# Designing a minibinder for an AraC effector-binding domain

The target is an AraC effector-binding domain-containing protein from Coriobacteriales.

Target sequence: MEYRIIEKGEFRLAGVAARVPMQFEGENPAIAELALSITEAQRAEMHRLMDTEPRRVVNASWNSDTNFQEEAGELTHLIGVPTMAHEAGENLALVEVPALTWAVFPNDGPHPETMQQTTARIYAEWLAEAPYELDGFRMLSFSDVRDDGTAYSEIWVPVHCKA

Starting binder: MKRVLRAKLARENGKAYLYIEKDGKWYRYTMREFEKAVKEVGNEKVLEQLKEAIIMFLLKDIKEMELVIEE

This is the structural model for those sequences.
């Protein structure tokens, strides 16, 4: 599958963030509610702050605390923009991202199915064959959705070389 | 020589299930029971990778995901 490796220094994410519950059955409404919470003023502030790659509004997920035996748990989700800024207005959270090596998986097709399938193929095919391992639970993604319901998307996951 | 674990995540009536292949046969596990089953046939690295895959399966509302994990 198509991918590229990017070495990226420390940066920040400016956005709306929440601990969201793991949804074991059906769609997760907490993420949709987080997206709907973004005000026009917050959108303007995000666009003002967006100044490093990927230059998009991203979904970011990390820091999972999942209890499978109890079908419970949560993770941190953020909707926001990559920035080098040290401050953010409009009550946006500003979250540090350390310097990391990223595997980046571009994909284009029907949305959201193509991005879902690409995510699945990372775990099904890529990790078994690639010279990399995942470097913790963390994912960034964006989708440039077109009027016809297709999207160009990218999935970013931290990796390190296999020993 | 590395062995691989072949597995699959799928939804049935909205619920997520883990299928694991053992000696050419597939066994189905719920989210509540998979950790015990995996500890019997895998190692800690396999278990951690399965947990991450399941979290992404749930988070991204994926309907089916095949897994090949090096032991």
């Amino acid at each position: 599958m198509e991918y590229r490796i990017i070495e990226k220094g420390e940066f920040r994410l400016a956005g709306v963030a929440a601990r969201v519950p793991m949804q074991f059955e059906g769609e997760n409404p907490a993420i949709a509610e987080l997206a709907l919470s973004i005000t026009e003023a917050q959108r303007a502030e995000m666009h003002r702050l967006m100044d490093t790659e990927p230059r998009r509004v991203v979904n970011a997920s990390w820091n999972s605390d999942t209890n499978f035996q109890e079908e419970a748990g949560e993770l941190t989700h953020l909707i926001g923009v990559p920035t080098m800024a040290h401050e953010a207005g409009e009550n946006l959270a500003l979250v540090e991202v350390p310097a990391l090596t990223w595997a980046v998986f571009p994909n284009d097709g029907p949305h959201p199915e193509t991005m879902q399938q690409t995510t699945a193929r990372i775990y099904a095919e890529w990790l078994a064959e690639a010279p990399y391992e995942l470097d913790g639970f963390r994912m960034l993604s964006f989708s440039d959705v077109r009027d016809d319901g297709t999207a160009y998307s990218e999935i970013w996951v931290p990796v390190h070389c296999k020993a | 020589m590395k062995r691989v674990l072949r597995a699959k995540l799928a939804r049935e009536n909205g619920k997520a299930y883990l299928y694991i292949e053992k000696d050419g046969k597939w066994y189905r596990y719920t989210m509540r029971e998979f950790e015990k089953a995996v500890k019997e046939v895998g190692n800690e690295k396999v278990l951690e990778q399965l947990k991450e895959a399941i979290i992404m399966f749930l988070l991204k509302d994926i309907k089916e995901m095949e897994l090949v994990i090096e032991e």

All structures and binding effects here come from computer modelling, and none is measured.

## The binder's outer strands

The first variant is V4Y+L67I. Binder V4, in strand 1, has no steady contact with the target, while L67, in strand 4, rests against target Y123. In the computational screen, the pair is predicted to strengthen binding, and it becomes the parent sequence. Y4 now reaches target A128, while I67 only grazes target Y123 and A124. Elsewhere, binder R11 and E52 gain hydrogen bonds to the backbone of target F24 and F137, respectively. The larger tyrosine may extend the interface, but neither mutation can be credited alone.

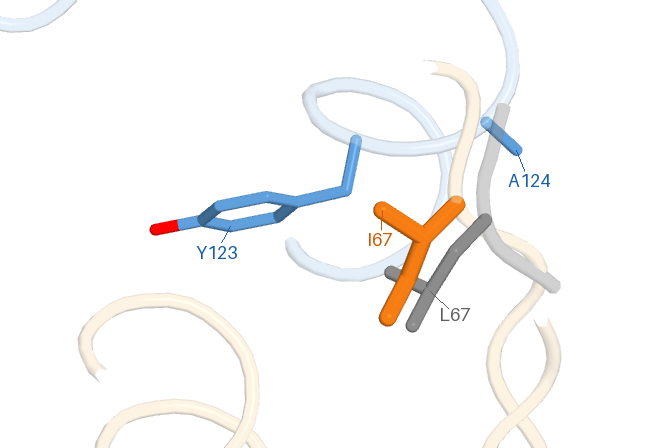
L67I beside target Y123 and A124, with the old side chain in gray, the new one in orange and target residues in blue. Each close-up shows one of several predicted models, with close polar atoms joined by dashes; the text goes by what most predictions agree on, which may be fewer bonds.

M65H replaces a strand 4 methionine that lies against target A120 and Y123. Predicted binding is severely impaired, and the model cannot place the binder with confidence. A flexible, nonpolar chain probably fits this helical surface better than a rigid, polar ring.

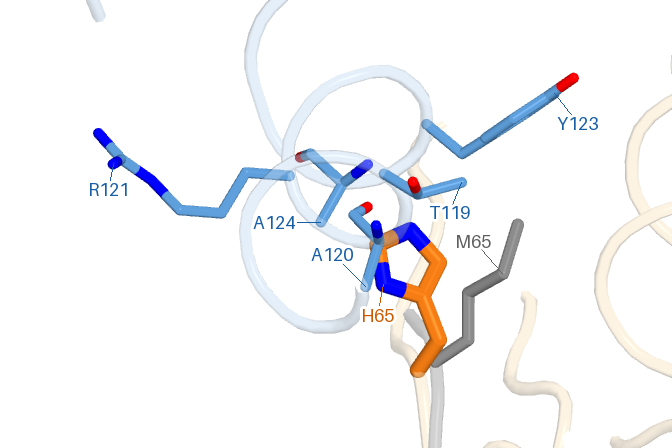
M65H laid onto the parent's pose, near target T119, A120, Y123 and A124.

K2R changes a loop residue near the binder's N-terminus that has no lasting target contact. Predicted affinity stays about where it was, so the parent keeps K2. The arginine sits near target K162, another positive charge, and apparently finds nothing useful there.

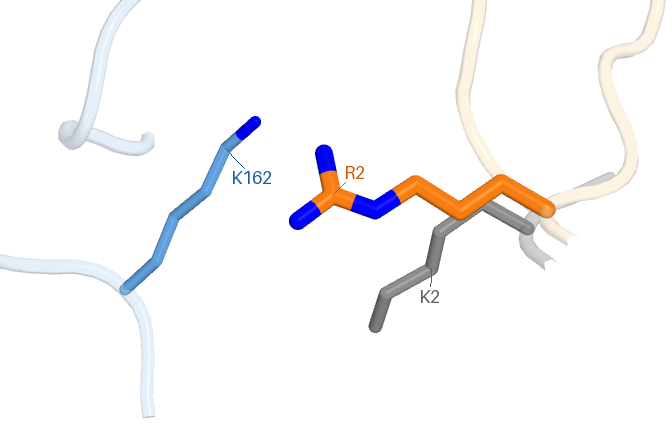
K2R and target K162.

E64S shortens a strand 4 glutamate that only brushes target A120. Against the parent, the prediction is far worse. The serine has no steady target contact, and binder Y4 and D61 lose touch with target A128 and E27, respectively. These small changes do not explain so large a drop.

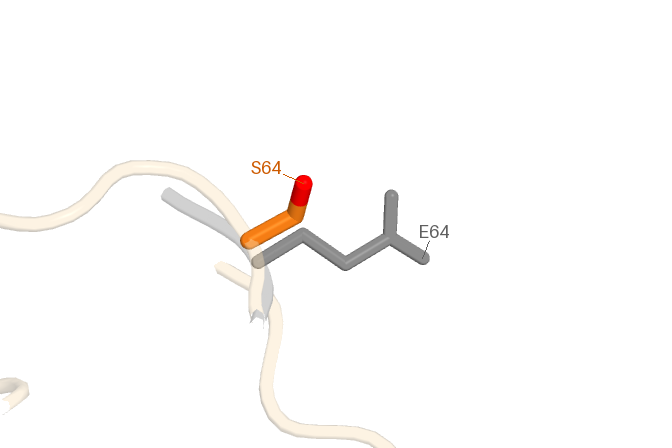
E64S, with no target residue close enough to be drawn.

## Helix 2 and the neighboring strand

K60F+I67L changes binder K60, in helix 2, which contacts target M139, hydrogen-bonds to target S141 and bonds through its backbone to target Q116. It also reverts I67, with its light touch on target Y123 and A124. The computed verdict is little change, and the parent stays.

F60 keeps the backbone bond and trades the S141 bond for packing against target M115, T119 and M139. L67 returns to target Y123, while binder Y4 and V68 leave target A128. Position 60 seems able to hold an aromatic ring, though the two mutations could be offsetting each other.

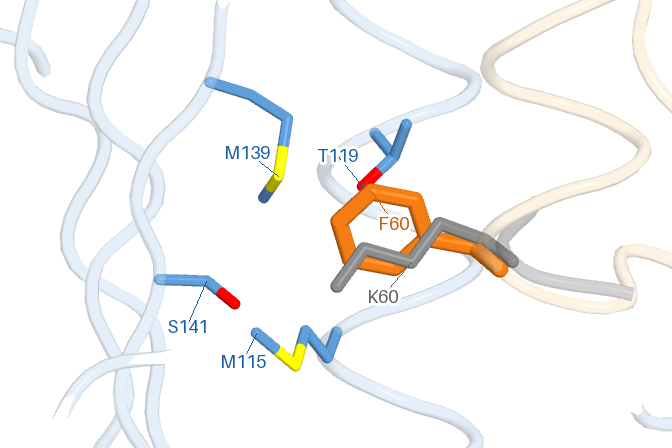
K60F among target M115, T119, M139 and S141.

E52P+K60M pairs another replacement of that lysine with a mutation earlier in helix 2. Binder E52 lies against target G136 and F137 and hydrogen-bonds to the F137 backbone. The screen predicts weaker binding. P52 only skims target Y123, and the salt bridge from binder K45 to target E133 disappears. M60 contacts target M115 and T119 and keeps the backbone bond to target Q116. Losing the glutamate's hydrogen bond is a plausible cause, although this pair cannot establish it.

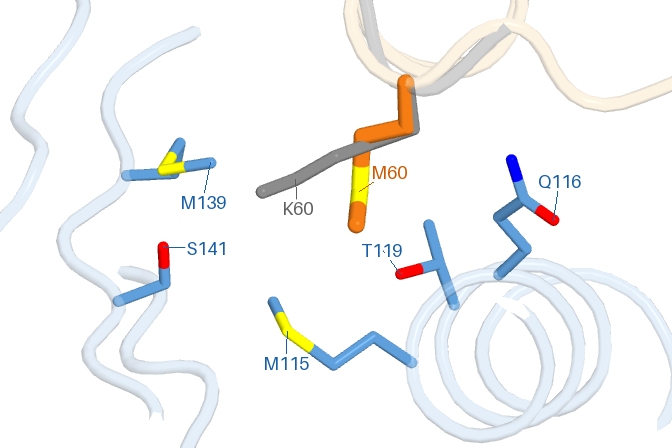
K60M with target M115, Q116, T119, M139 and S141.

E52K reverses the charge of the binder residue that holds the target's G136–F137 loop. Modelled binding is badly impaired, and no reliable complex emerges. A glutamate can accept a hydrogen bond from a backbone NH, whereas a lysine side chain can only donate, which may be the problem.

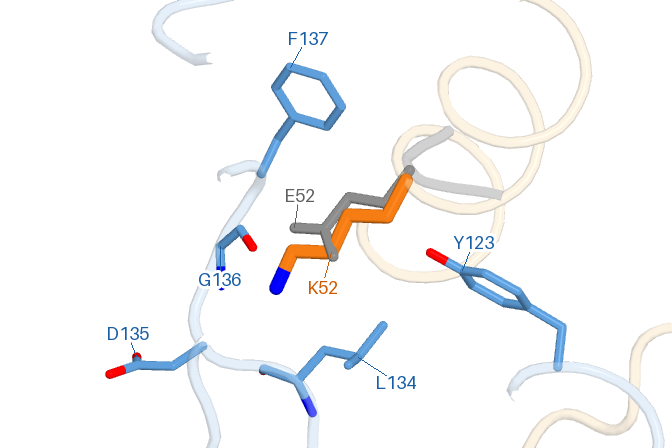
E52K laid onto the parent's pose, beside target Y123 and the stretch from L134 to F137.

L59E+V68I alters two hydrophobic binder residues. L59, in helix 2, lightly touches target I31, S61, L75 and F137. V68, in strand 4, sits against target A128 and makes a backbone-to-backbone hydrogen bond with target Y123. Predicted affinity falls sharply, and the binder's placement becomes uncertain. Putting a charge in mostly nonpolar surroundings is a likely cost, but the bulkier isoleucine could also disturb the strand.

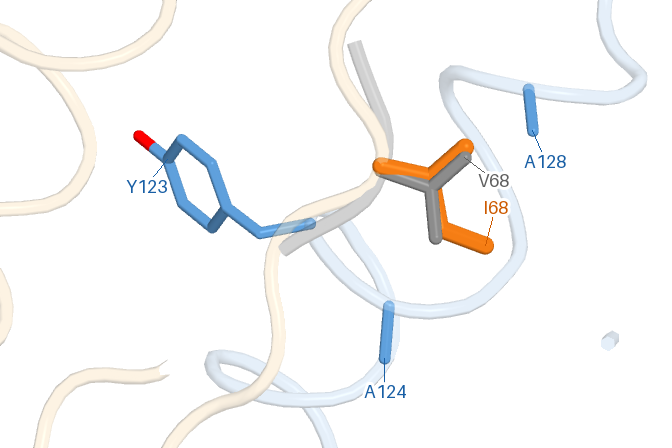
V68I laid onto the parent's pose, near target Y123, A124 and A128.

## The loop after helix 2

I62Q+E64F changes binder I62, a loop residue nestled against target Q116 and T119, along with E64, which brushes target A120. The prediction comes out worse than for the parent. Q62 exchanges its packing for a hydrogen bond to the backbone of target Q116, and F64 finds no steady partner. The new bond may not repay the lost nonpolar contact, but since E64S alone is predicted to hurt, position 64 is also a suspect.

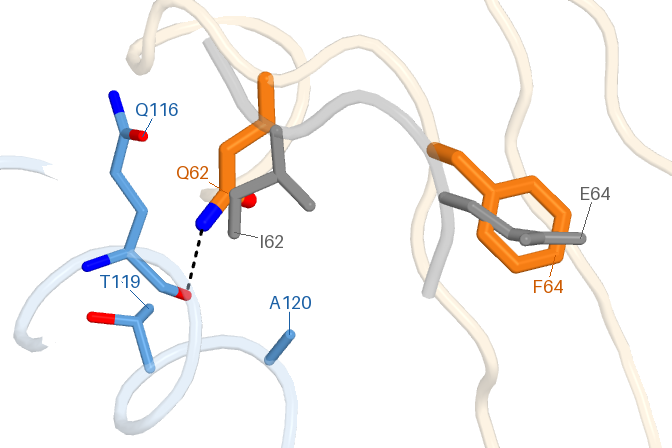
I62Q+E64F near target Q116, T119 and A120.

I62L+E66Q swaps the same isoleucine for its isomer and neutralizes binder E66, whose backbone hydrogen-bonds to that of target A124. The computed effect is strongly detrimental, with no trustworthy binding geometry. Both mutations look conservative, but leucine branches at a different carbon and glutamine removes a charge. Either could matter, and there are no contacts to settle it.

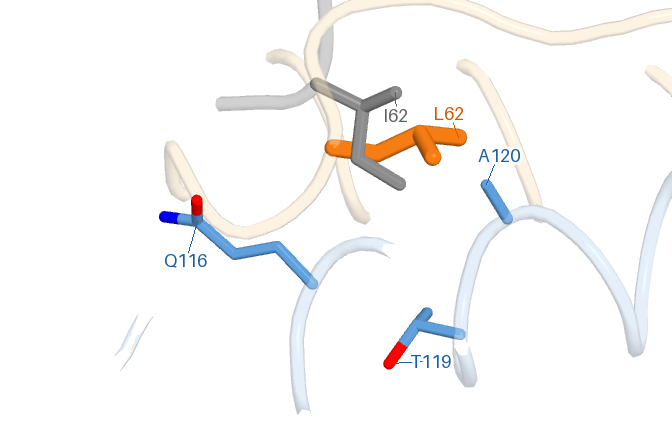
I62L beside target Q116, T119 and A120.

## The target loop around F137

E52R puts arginine in place of the binder glutamate that contacts target G136 and bonds to the F137 backbone. The screen predicts much weaker binding, and the model fails to settle on a pose. Like lysine, arginine is positive and its side chain donates hydrogen bonds, so it probably cannot take over the glutamate's role.

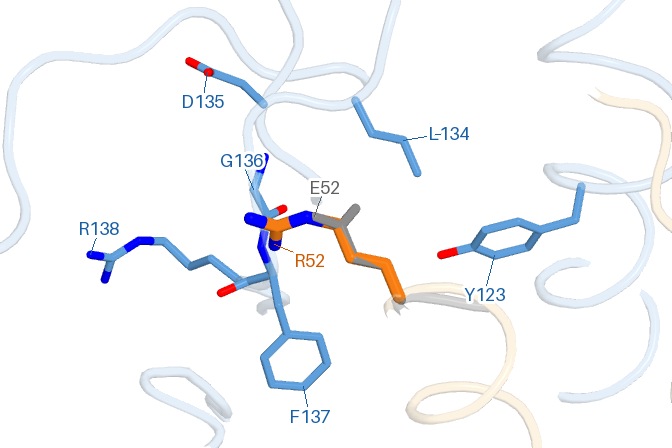
E52R laid onto the parent's pose, near target Y123 and the stretch from L134 to R138.

E52K+I55L combines the charge reversal with a change at binder I55, which sits against target M22 and F137 one helical turn along. Predicted binding is heavily impaired, again without a dependable complex. E52K does this by itself, so the variant says little about leucine at 55.

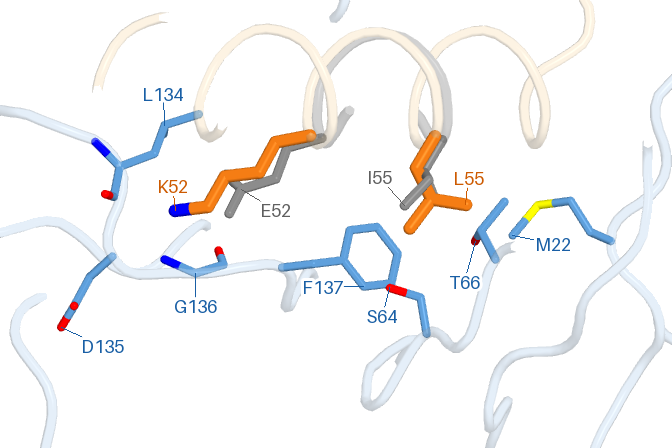
E52K+I55L laid onto the parent's pose, with target M22, S64, T66, G136 and F137.

E52P comes next on its own, replacing the glutamate at target G136 and F137 while leaving binder K60 intact. Computed affinity drops steeply. The proline touches target Y123 and F137 but makes no hydrogen bond. The bond from binder R11 to target F24 and the salt bridge from binder K45 to target E133 are also lost.

Proline can strain a helix, but what it shares with lysine and arginine is the inability to accept that backbone hydrogen bond through its side chain. The smaller loss with E52P+K60M suggests that M60 partly compensates in this background.

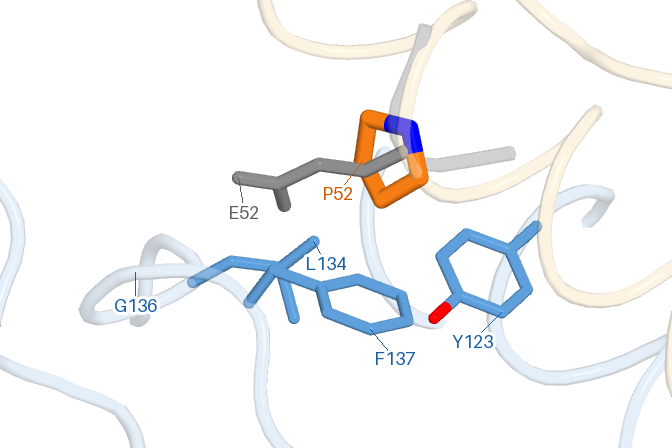
E52P with target Y123, L134, G136 and F137.

## Helices 1 and 2 and their surroundings

F34K replaces a phenylalanine in binder helix 1 that leans on target F68. The prediction is roughly equivalent to the parent's, and F34 is retained. K34 still contacts target F68, presumably through the hydrocarbon part of its side chain, so an aromatic ring seems unnecessary here.

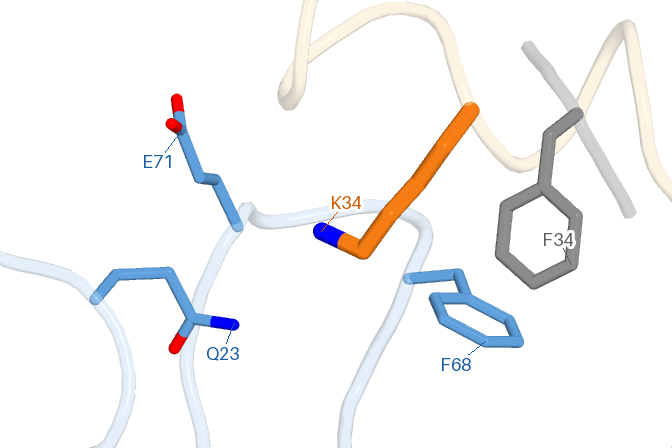
F34K near target Q23, F68 and E71.

E52P+M56F removes the glutamate's hold on the target loop and changes binder M56, which fits among target T119, Y123, F137 and M139. The modelled effect is very unfavorable. F56 keeps the other contacts but loses target F137, P52 only grazes target Y123 and F137, and binder K60 loses its backbone bond to target Q116. Since E52P alone gives a large predicted loss, all we learn about F56 is that it does not rescue the proline.

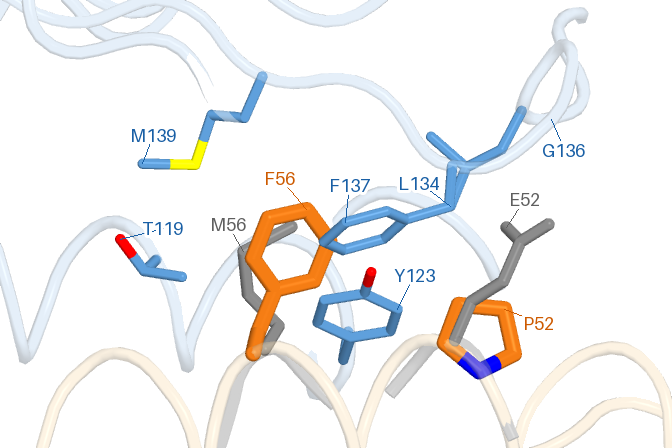
E52P+M56F among target T119, Y123, G136, F137 and M139.

M31T+E70F changes two separate regions of the binder. M31, in the loop before helix 1, lies against target F24 and F68, while binder E70, in strand 4, forms a salt bridge with target K162. The screen predicts a major weakening of binding.

T31 keeps target F24 and hydrogen-bonds to target E71, but no longer reaches target F68. F70 gives up the salt bridge and rests on target A128 and E129, while binder Y4 loses that A128 contact. Reduced aromatic coverage and the missing charge pair are both plausible causes, and they cannot be separated here.

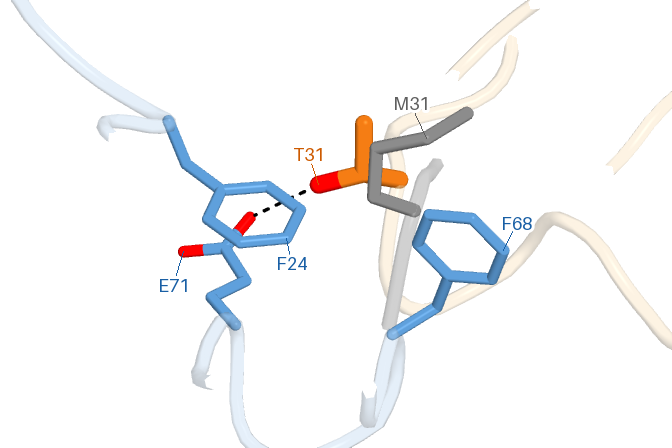
M31T with target F24, F68 and E71.

E35D shortens a glutamate in binder helix 1 that has no steady target contact. Predicted binding improves, and this variant becomes the parent sequence. D35 both touches and hydrogen-bonds to target Q69, while binder L58 loses its contact with target M22. Aspartate carries the same charge on a shorter, less flexible chain, which probably positions it better for the glutamine's amide.

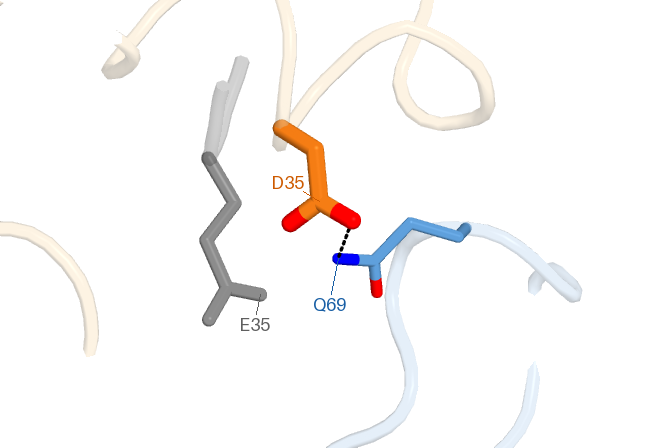
E35D and target Q69.

## What this target wants from a binder

The best design carries V4Y+L67I+E35D. Its modelled interface is confident, and it is predicted to bind far better than the starting binder.

Final binder: MKRYLRAKLARENGKAYLYIEKDGKWYRYTMREFDKAVKEVGNEKVLEQLKEAIIMFLLKDIKEMEIVIEE

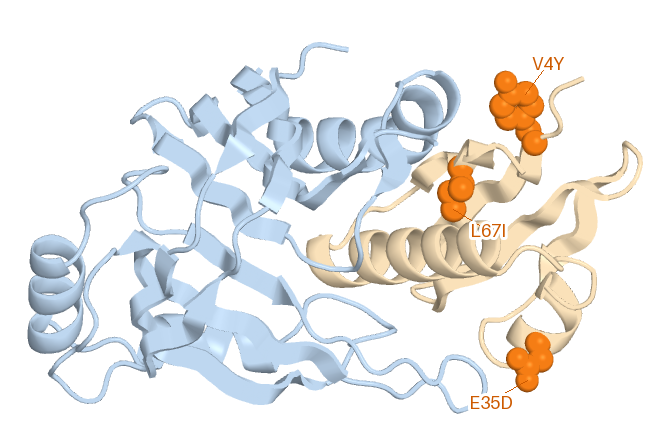
The whole final complex, with the target in pale blue, the binder in pale orange and the side chains that differ from the start as orange spheres.

The predictions favor nonpolar side chains over the target's hydrophobic patches. Binder A53, I55, M56 and M65 together cover target M22, Y123, F137 and M139, and I62 meets target Q116 and T119. Binder M31, F34, I54 and L58 cover target F24 and F68. Among these, M65 has the most direct support, while several others are untested or changed only in pairs.

They also favor precisely placed acidic residues: glutamate at binder position 52 for the backbone of target F137, and aspartate at 35 for target Q69. E64 is worth keeping even though its contacts do not show why. Y4 and I67 are supported as a pair. The model also retains backbone bonds from binder E66 and V68 to target A124 and Y123, and salt bridges from binder R32, K45 and E70 to target E71, E133 and K162, respectively.

Binder positions 2 and 34, and possibly 60, offer some freedom. The predictions argue against lysine, arginine or proline at 52, histidine at 65 and serine at 64. With less certainty, because the evidence comes from paired mutations, they also disfavor a charge at 59, replacing M31 or I62, and giving up binder E70's salt bridge.